# Designing a minibinder for ribosomal protein mL53

The target is mL53, a protein of the large mitochondrial ribosomal subunit, from the insect group Neoptera. The sequence may cover just one domain.

Target: MSLPFSGTKSKSAGLVSAIRKQTLLLNLKPVKKVSVKFDPFSQNAATARNFMYYLLSPKIIKTNPLCLVRNEVVNDRSESTIDVSLVNGESVLFKCQNLTVLEIFQQFNKHITPLAPKEEVTEILVTKTDKKKGGKR

Starting binder, 67 residues: GEEAEEALEEALYYFLEDFYDYAEENPENFILDIVAEEDDDDDDDYYYYLKAYLTINGKRKEYRISN

Backbone model:
Amino acid sequence: MSLPFSGTKSKSAGLVSAIRKQTLLLNLKPVKKVSVKFDPFSQNAATARNFMYYLLSPKIIKTNPLCLVRNEVVNDRSESTIDVSLVNGESVLFKCQNLTVLEIFQQFNKHITPLAPKEEVTEILVTKTDKKKGGKR
Amino acid sequence: GEEAEEALEEALYYFLEDFYDYAEENPENFILDIVAEEDDDDDDDYYYYLKAYLTINGKRKEYRISN
């Protein structure tokens, strides 16, 4: 990791840093499923793909390994969407026509991440799967 | 540890890249599901794998995302 500061001369580099700050705050514990739907030929497909590149990080996945992550590729030229299904039965829909990747993660952290239950998270990770600390030793 | 996590992150990145390249080259509908799954007879230090299930034309294939 050598040169993140080039953002002062490139909007892309500064934007990447801002997005990474948001992803460090992400918590998937309240999330049952994240489903991204996009047509490769729509103009907002890049937003959906980039969202998925940032989302599918082992550090983020570890917050809820039970969360299903889906990419649905279509050819009907429809708008790209990100549908977040919550454990509580509700869902949040992000329309990529109206939002940038940064804005989507900001909204995620504003409305979804705070729903994470502090104490129940540990039980979900420990009791649902053979944990590393319990599985081998 | 950290090296296994970095290897998984790299594998996931390249898997996604390959998937998106394939989707751009093949105008068909696809569904790619990525899930963490436990292997019952796995005695490694880590206990979950990321698996991908790719569905094309009603046919489903399974891939393991590792290393």

The target's site combines a helical face, including Met52, Tyr53, Leu56 and Pro58, with a strand running from Leu68 to Val73. The binder meets it mainly with its first helix and first strand.

All structures and binding outcomes here are computed, not measured. Each mutant is built on and compared with the baseline, the best design so far. Residues belong to the binder unless assigned to the target.

## The helical face and its edge

Does the Leu12 to Val mutant enhance binding to the target?

Prediction: No, binding is essentially unaltered. Both side chains rest against target Leu56 from the first helix, so a smaller hydrophobic group seems adequate, although Leu50 loses touch with target Ile61. The baseline keeps Leu12.

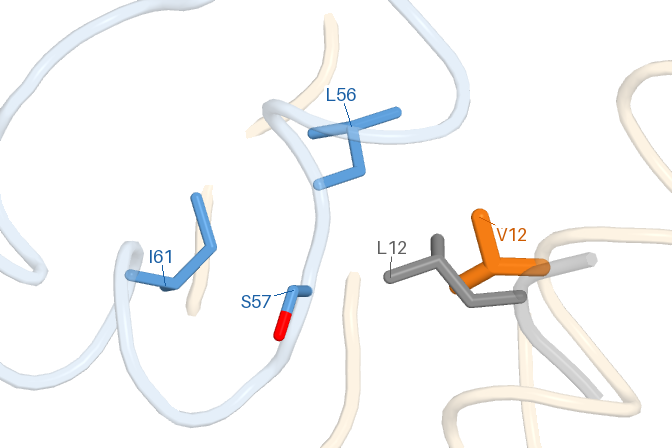
Leu12 to Val near target Leu56, Ser57 and Ile61, with the old side chain gray, the new one orange and target residues blue. In every panel, a dashed line is a polar contact in that particular model; the text follows the consensus of the predictions, so the two can differ.

Does the Tyr20 to Met mutant lose affinity?

Prediction: Yes, affinity is lost. From the same helix, tyrosine lies against target Phe38, Arg49 and Tyr53 and hydrogen-bonds to target Asn71. Methionine retains the first two and reaches target Met52, but gives up the other contacts, probably for want of a ring and hydroxyl. Tyr20 stays.

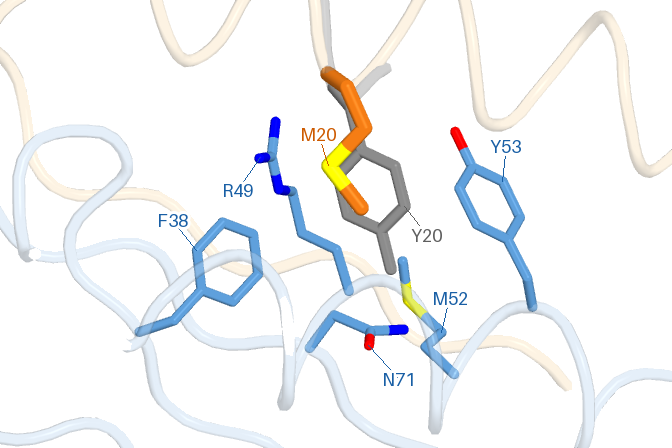
Tyr20 to Met among target Phe38, Arg49, Met52, Tyr53 and Asn71.

What's the verdict on Ala36 to Leu together with Leu50 to Tyr?

Prediction: Favourable, as binding improves. On the first strand, position 36 trades target Pro65 for target Ile61, which Leu50 previously touched. On the second strand, Tyr50 now hydrogen-bonds to the backbone of target Leu56. These gains apparently outweigh some lost packing by Leu8 and Leu16, though this mutant cannot apportion the credit. Both mutations enter the baseline.

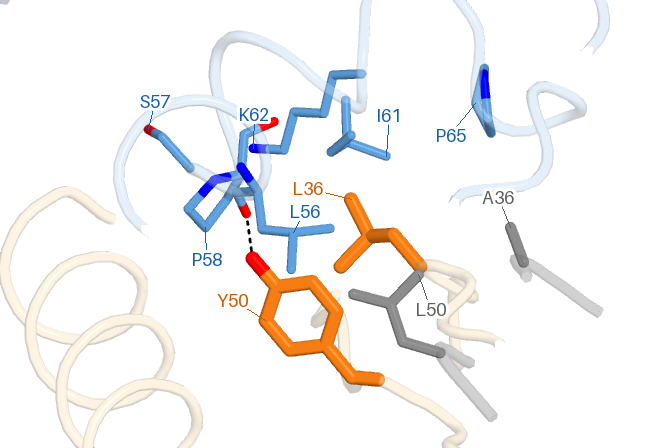
Ala36 to Leu and Leu50 to Tyr near target Leu56, Pro58, Ile61 and Pro65.

Does the Leu16 to Asp mutant enhance binding?

Prediction: No, it sharply reduces binding. Leu16, midway along the first helix, sits against target Tyr53, whereas the mutant has no reliable placement on the target. Burying a charge on this hydrophobic surface is a likely cause. Leu16 stays.

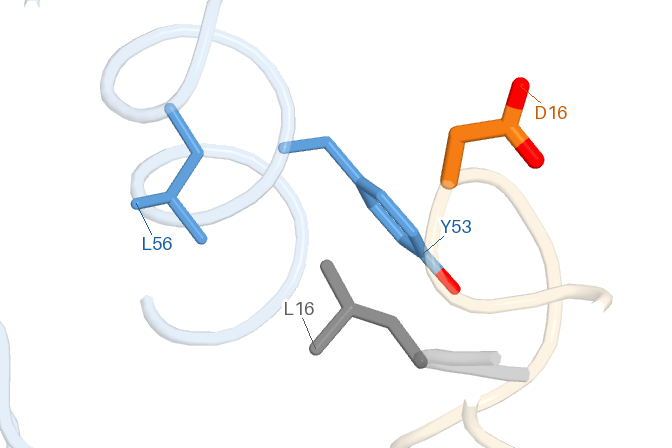
Leu16 to Asp, laid onto the earlier pose, beside target Tyr53 and Leu56.

Does the Leu16 to Ile mutant lose affinity?

Prediction: Yes, affinity drops. Isoleucine touches target Met52 instead of Tyr53. It is just as hydrophobic as leucine but branches nearer the backbone, which suggests that shape matters here too. The baseline is unchanged.

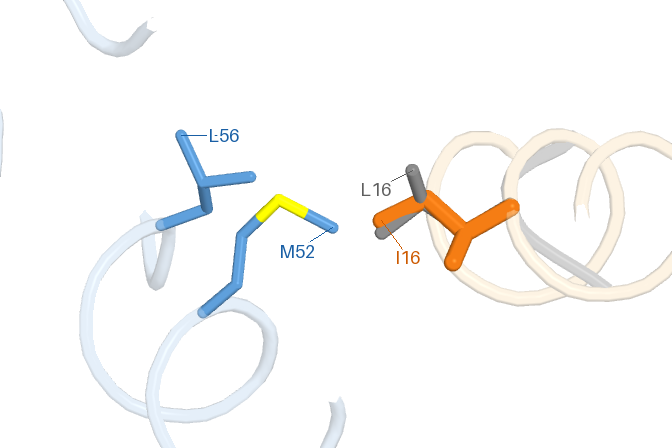
Leu16 to Ile near target Met52 and Leu56, with the old binder laid onto the new pose.

## The rim and the strands

What's the verdict on Glu2 to Ser?

Prediction: Neutral, with binding about the same. At the start of the helix, glutamate only grazes target Lys59, and serine makes no lasting contact. There seems to be little to lose, and Glu2 remains.

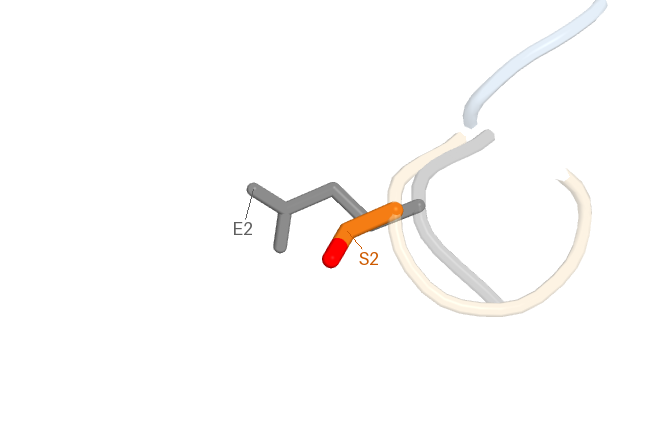
Glu2 to Ser, with the old binder laid onto the new pose and no target residue close enough to draw.

Does the mutant combining Glu6 to Trp and Phe30 to Gln enhance binding?

Prediction: No, binding is largely unaltered. Neither residue at helix position 6 engages the target steadily. On the first strand, Gln30 keeps phenylalanine's packing and backbone hydrogen bond with target Val73, a bond that needs no particular side chain. Neither mutation is kept.

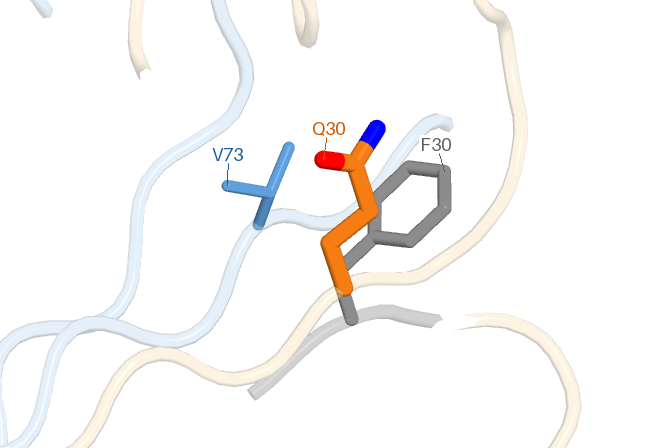
Phe30 to Gln beside target Val73.

Does the Tyr50 to Ile mutant lose affinity?

Prediction: Yes, it loses affinity. Isoleucine cannot hydrogen-bond to the backbone of target Leu56 and finds no stable contact of its own. Leu8 and Leu16 recover some packing, apparently too little to compensate. This suggests that tyrosine contributed to the earlier paired gain, and it stays.

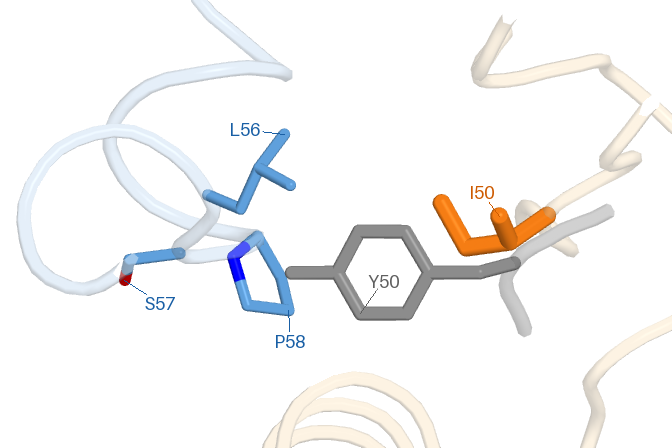
Tyr50 to Ile near target Leu56, Ser57 and Pro58.

## The first helix and the following loop

What's the verdict on Glu17 to Pro together with Tyr20 to His?

Prediction: Unfavourable, with much weaker binding. Glu17 merely brushes target Tyr53, while Tyr20 spans target Phe38, Arg49, Tyr53 and Asn71. The mutant yields no dependable bound arrangement. Proline may disrupt the helix, and histidine may fall short of tyrosine's reach, but their effects cannot be separated. Both are discarded.

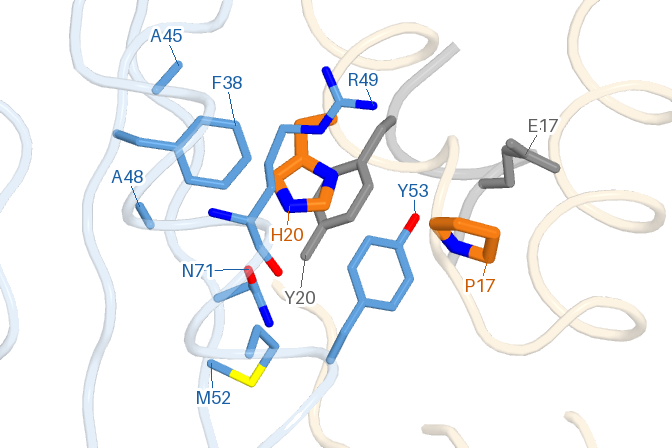
Glu17 to Pro and Tyr20 to His, laid onto the earlier pose, near target Phe38, Arg49, Tyr53 and Asn71.

Does the Glu28 to Phe mutant enhance binding?

Prediction: No, it greatly reduces binding. This loop glutamate only skims target Val73 and Asn75, yet with phenylalanine the binder's position becomes uncertain. Such light contacts do not explain the loss, though a bulky hydrophobic ring might disturb the loop. Glu28 stays.

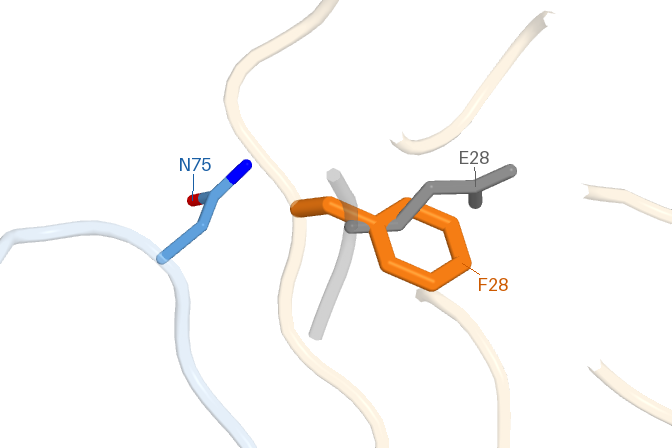
Glu28 to Phe beside target Asn75.

Does the Ala23 to Thr mutant lose affinity?

Prediction: No, it gains affinity. Near the end of the helix, alanine scarcely reaches target Pro40 and Val73, while threonine settles against the valine. Its extra bulk plausibly fills a small gap. Thr23 joins the baseline.

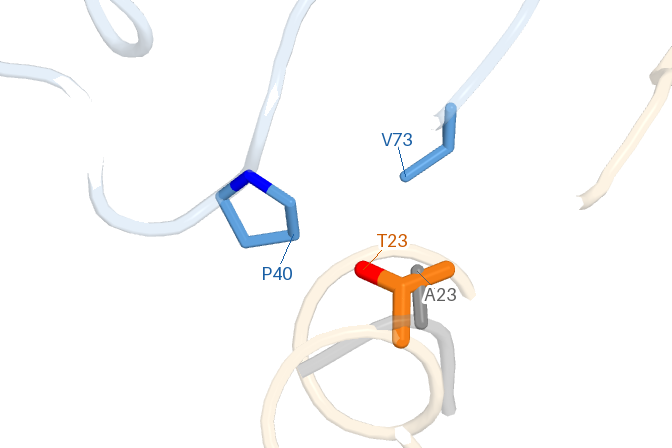
Ala23 to Thr near target Pro40 and Val73.

What's the verdict on Leu12 to Met together with Leu16 to Thr?

Prediction: Unfavourable, and binding is far weaker. The binder shifts on the target. Position 12 leaves target Leu56 for Arg49 and Met52, while position 16 leaves target Tyr53 for Phe38, Pro40 and a hydrogen bond to Arg49. New contacts form elsewhere, but Glu5 loses its salt bridge to target Lys62. Given the other substitutions at 16, threonine is the likelier cause, though it is not tested alone. Neither mutation is kept.

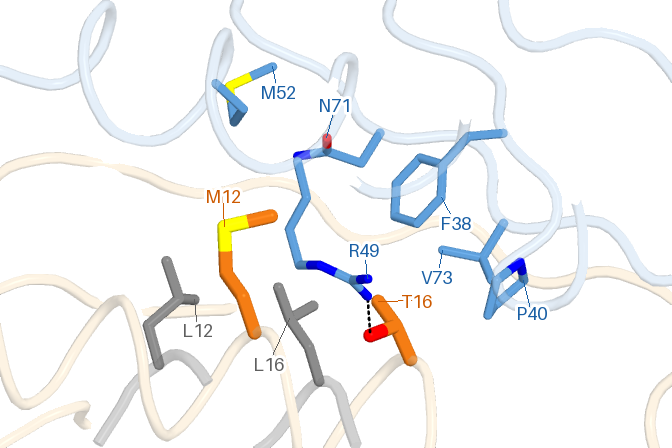
Leu12 to Met and Leu16 to Thr near target Phe38, Pro40, Arg49 and Met52, with the old binder laid onto the new pose.

## The loop and the strand pairing

Does the mutant combining Pro27 to Asn and Asp33 to Asn enhance binding?

Prediction: No, binding barely changes. In the loop, Asn27 keeps proline's backbone hydrogen bond to target Asn75 and adds packing and a side-chain bond there. On the strand, neutral Asn33 still touches target Arg70 but loses the salt bridge, along with contact to target Leu68. The effects may cancel, or both may be small. The baseline stands.

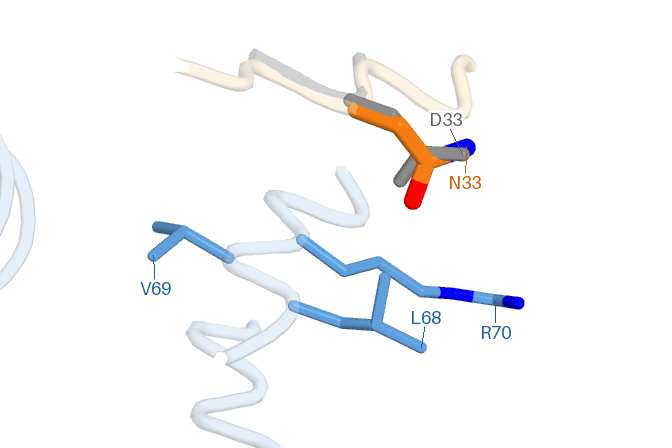
Asp33 to Asn near target Leu68, Val69 and Arg70.

Does the Asn29 to Pro mutant lose affinity?

Prediction: Yes, affinity falls. Asparagine lightly touches target Val73, Val74 and Asn75, and proline rests on the last of these. However, Leu16 loses target Tyr53 and Phe19 loses target Val73, so a stiffer loop may seat the helix less well. Asn29 stays.

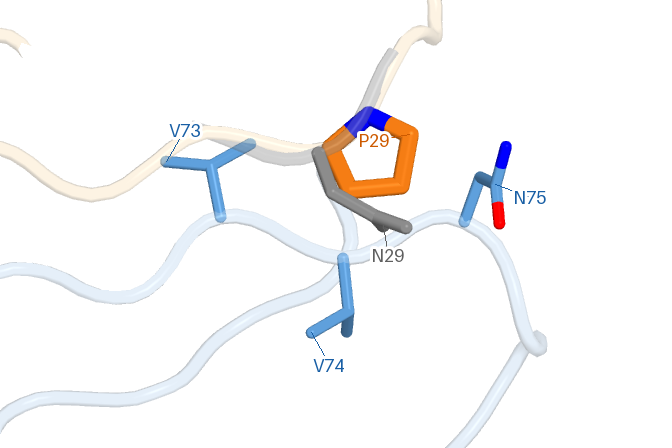
Asn29 to Pro near target Val73, Val74 and Asn75.

What's the verdict on Glu28 to Gln?

Prediction: Neutral, leaving binding much as it was. Glutamate's faint contacts with target Val73 to Asn75 give way to a backbone hydrogen bond to that asparagine, while Glu9 loses its bond to target Ser57. Taken with the phenylalanine result, this suggests that polarity or shape matters more here than charge. Glu28 is retained.

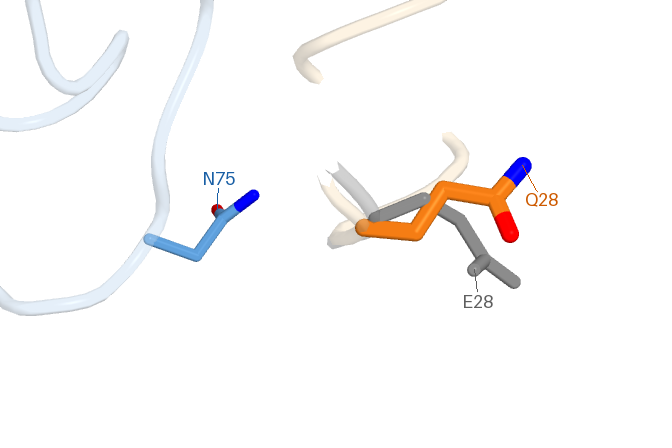
Glu28 to Gln beside target Asn75.

## The middle of the first helix

Does the Tyr13 to Met mutant enhance binding?

Prediction: No, binding is roughly unaltered. Tyrosine contacts target Phe5 and Tyr53, and methionine keeps only the latter. Glu9 also loses its bond to target Ser57. An aromatic ring seems optional here, but the baseline keeps it.

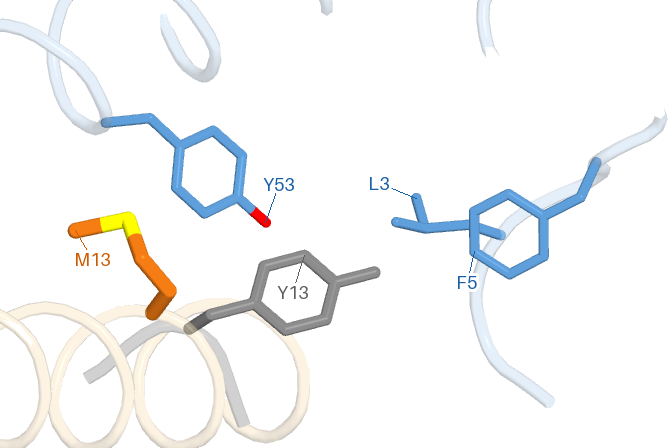
Tyr13 to Met near target Leu3, Phe5 and Tyr53.

Does the Leu12 to Met mutant lose affinity?

Prediction: No, affinity rises. Methionine keeps leucine's contact with target Leu56, while Leu8 regains target Pro58 and Leu16 regains target Met52. Glu9's bond to target Ser57 and Asp33's packing on target Arg70 are lost. The flexible, unbranched chain may let the helix settle better than leucine or valine does. This also implicates Thr16, alone or in combination, in the earlier shifted pose. Met12 is adopted.

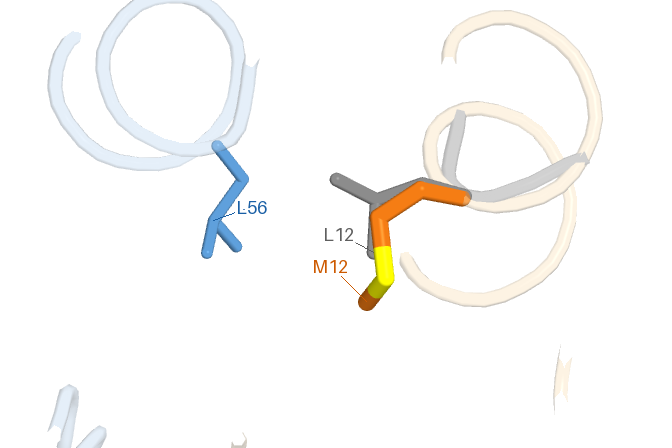
Leu12 to Met beside target Leu56, with the old binder laid onto the new pose.

## What the target wants

The best design carries Met12, Thr23, Leu36 and Tyr50. It is predicted to bind far better than the starting binder, with a confidently modelled interface.

Final binder: GEEAEEALEEAMYYFLEDFYDYTEENPENFILDIVLEEDDDDDDDYYYYYKAYLTINGKRKEYRISN

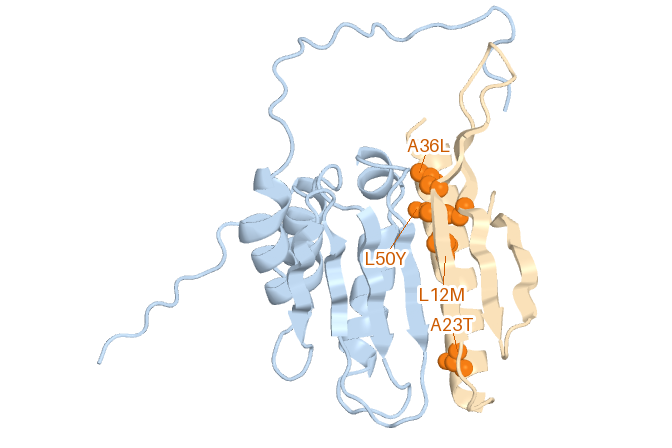
The final complex, with the target pale blue, the binder pale orange and side chains that differ from the start as orange spheres.

The predictions favour a hydrophobic helix face against target Met52, Tyr53 and Leu56, with methionine at 12 and leucine at 16. They also favour tyrosines that both pack and hydrogen-bond: Tyr20 reaching target Asn71, and Tyr50 reaching the backbone of target Leu56. Threonine at 23 suits target Val73. Leu36 covers target Ile61, though its own contribution is never isolated.

In the model, positions 30, 32 and 34 pair through their backbones with the target's strand, and acidic side chains meet target Arg20, Lys59, Lys62 and Arg70 around the rim. Positions 2, 6 and 13 and the side chain at 30 appear to tolerate the changes tried.

The predictions argue against charged, polar or beta-branched residues at 16, replacing either hydrogen-bonding tyrosine, a bulky aromatic at 28 and proline at 29. Proline within the helix is also suspect, although it is tested only as part of a pair.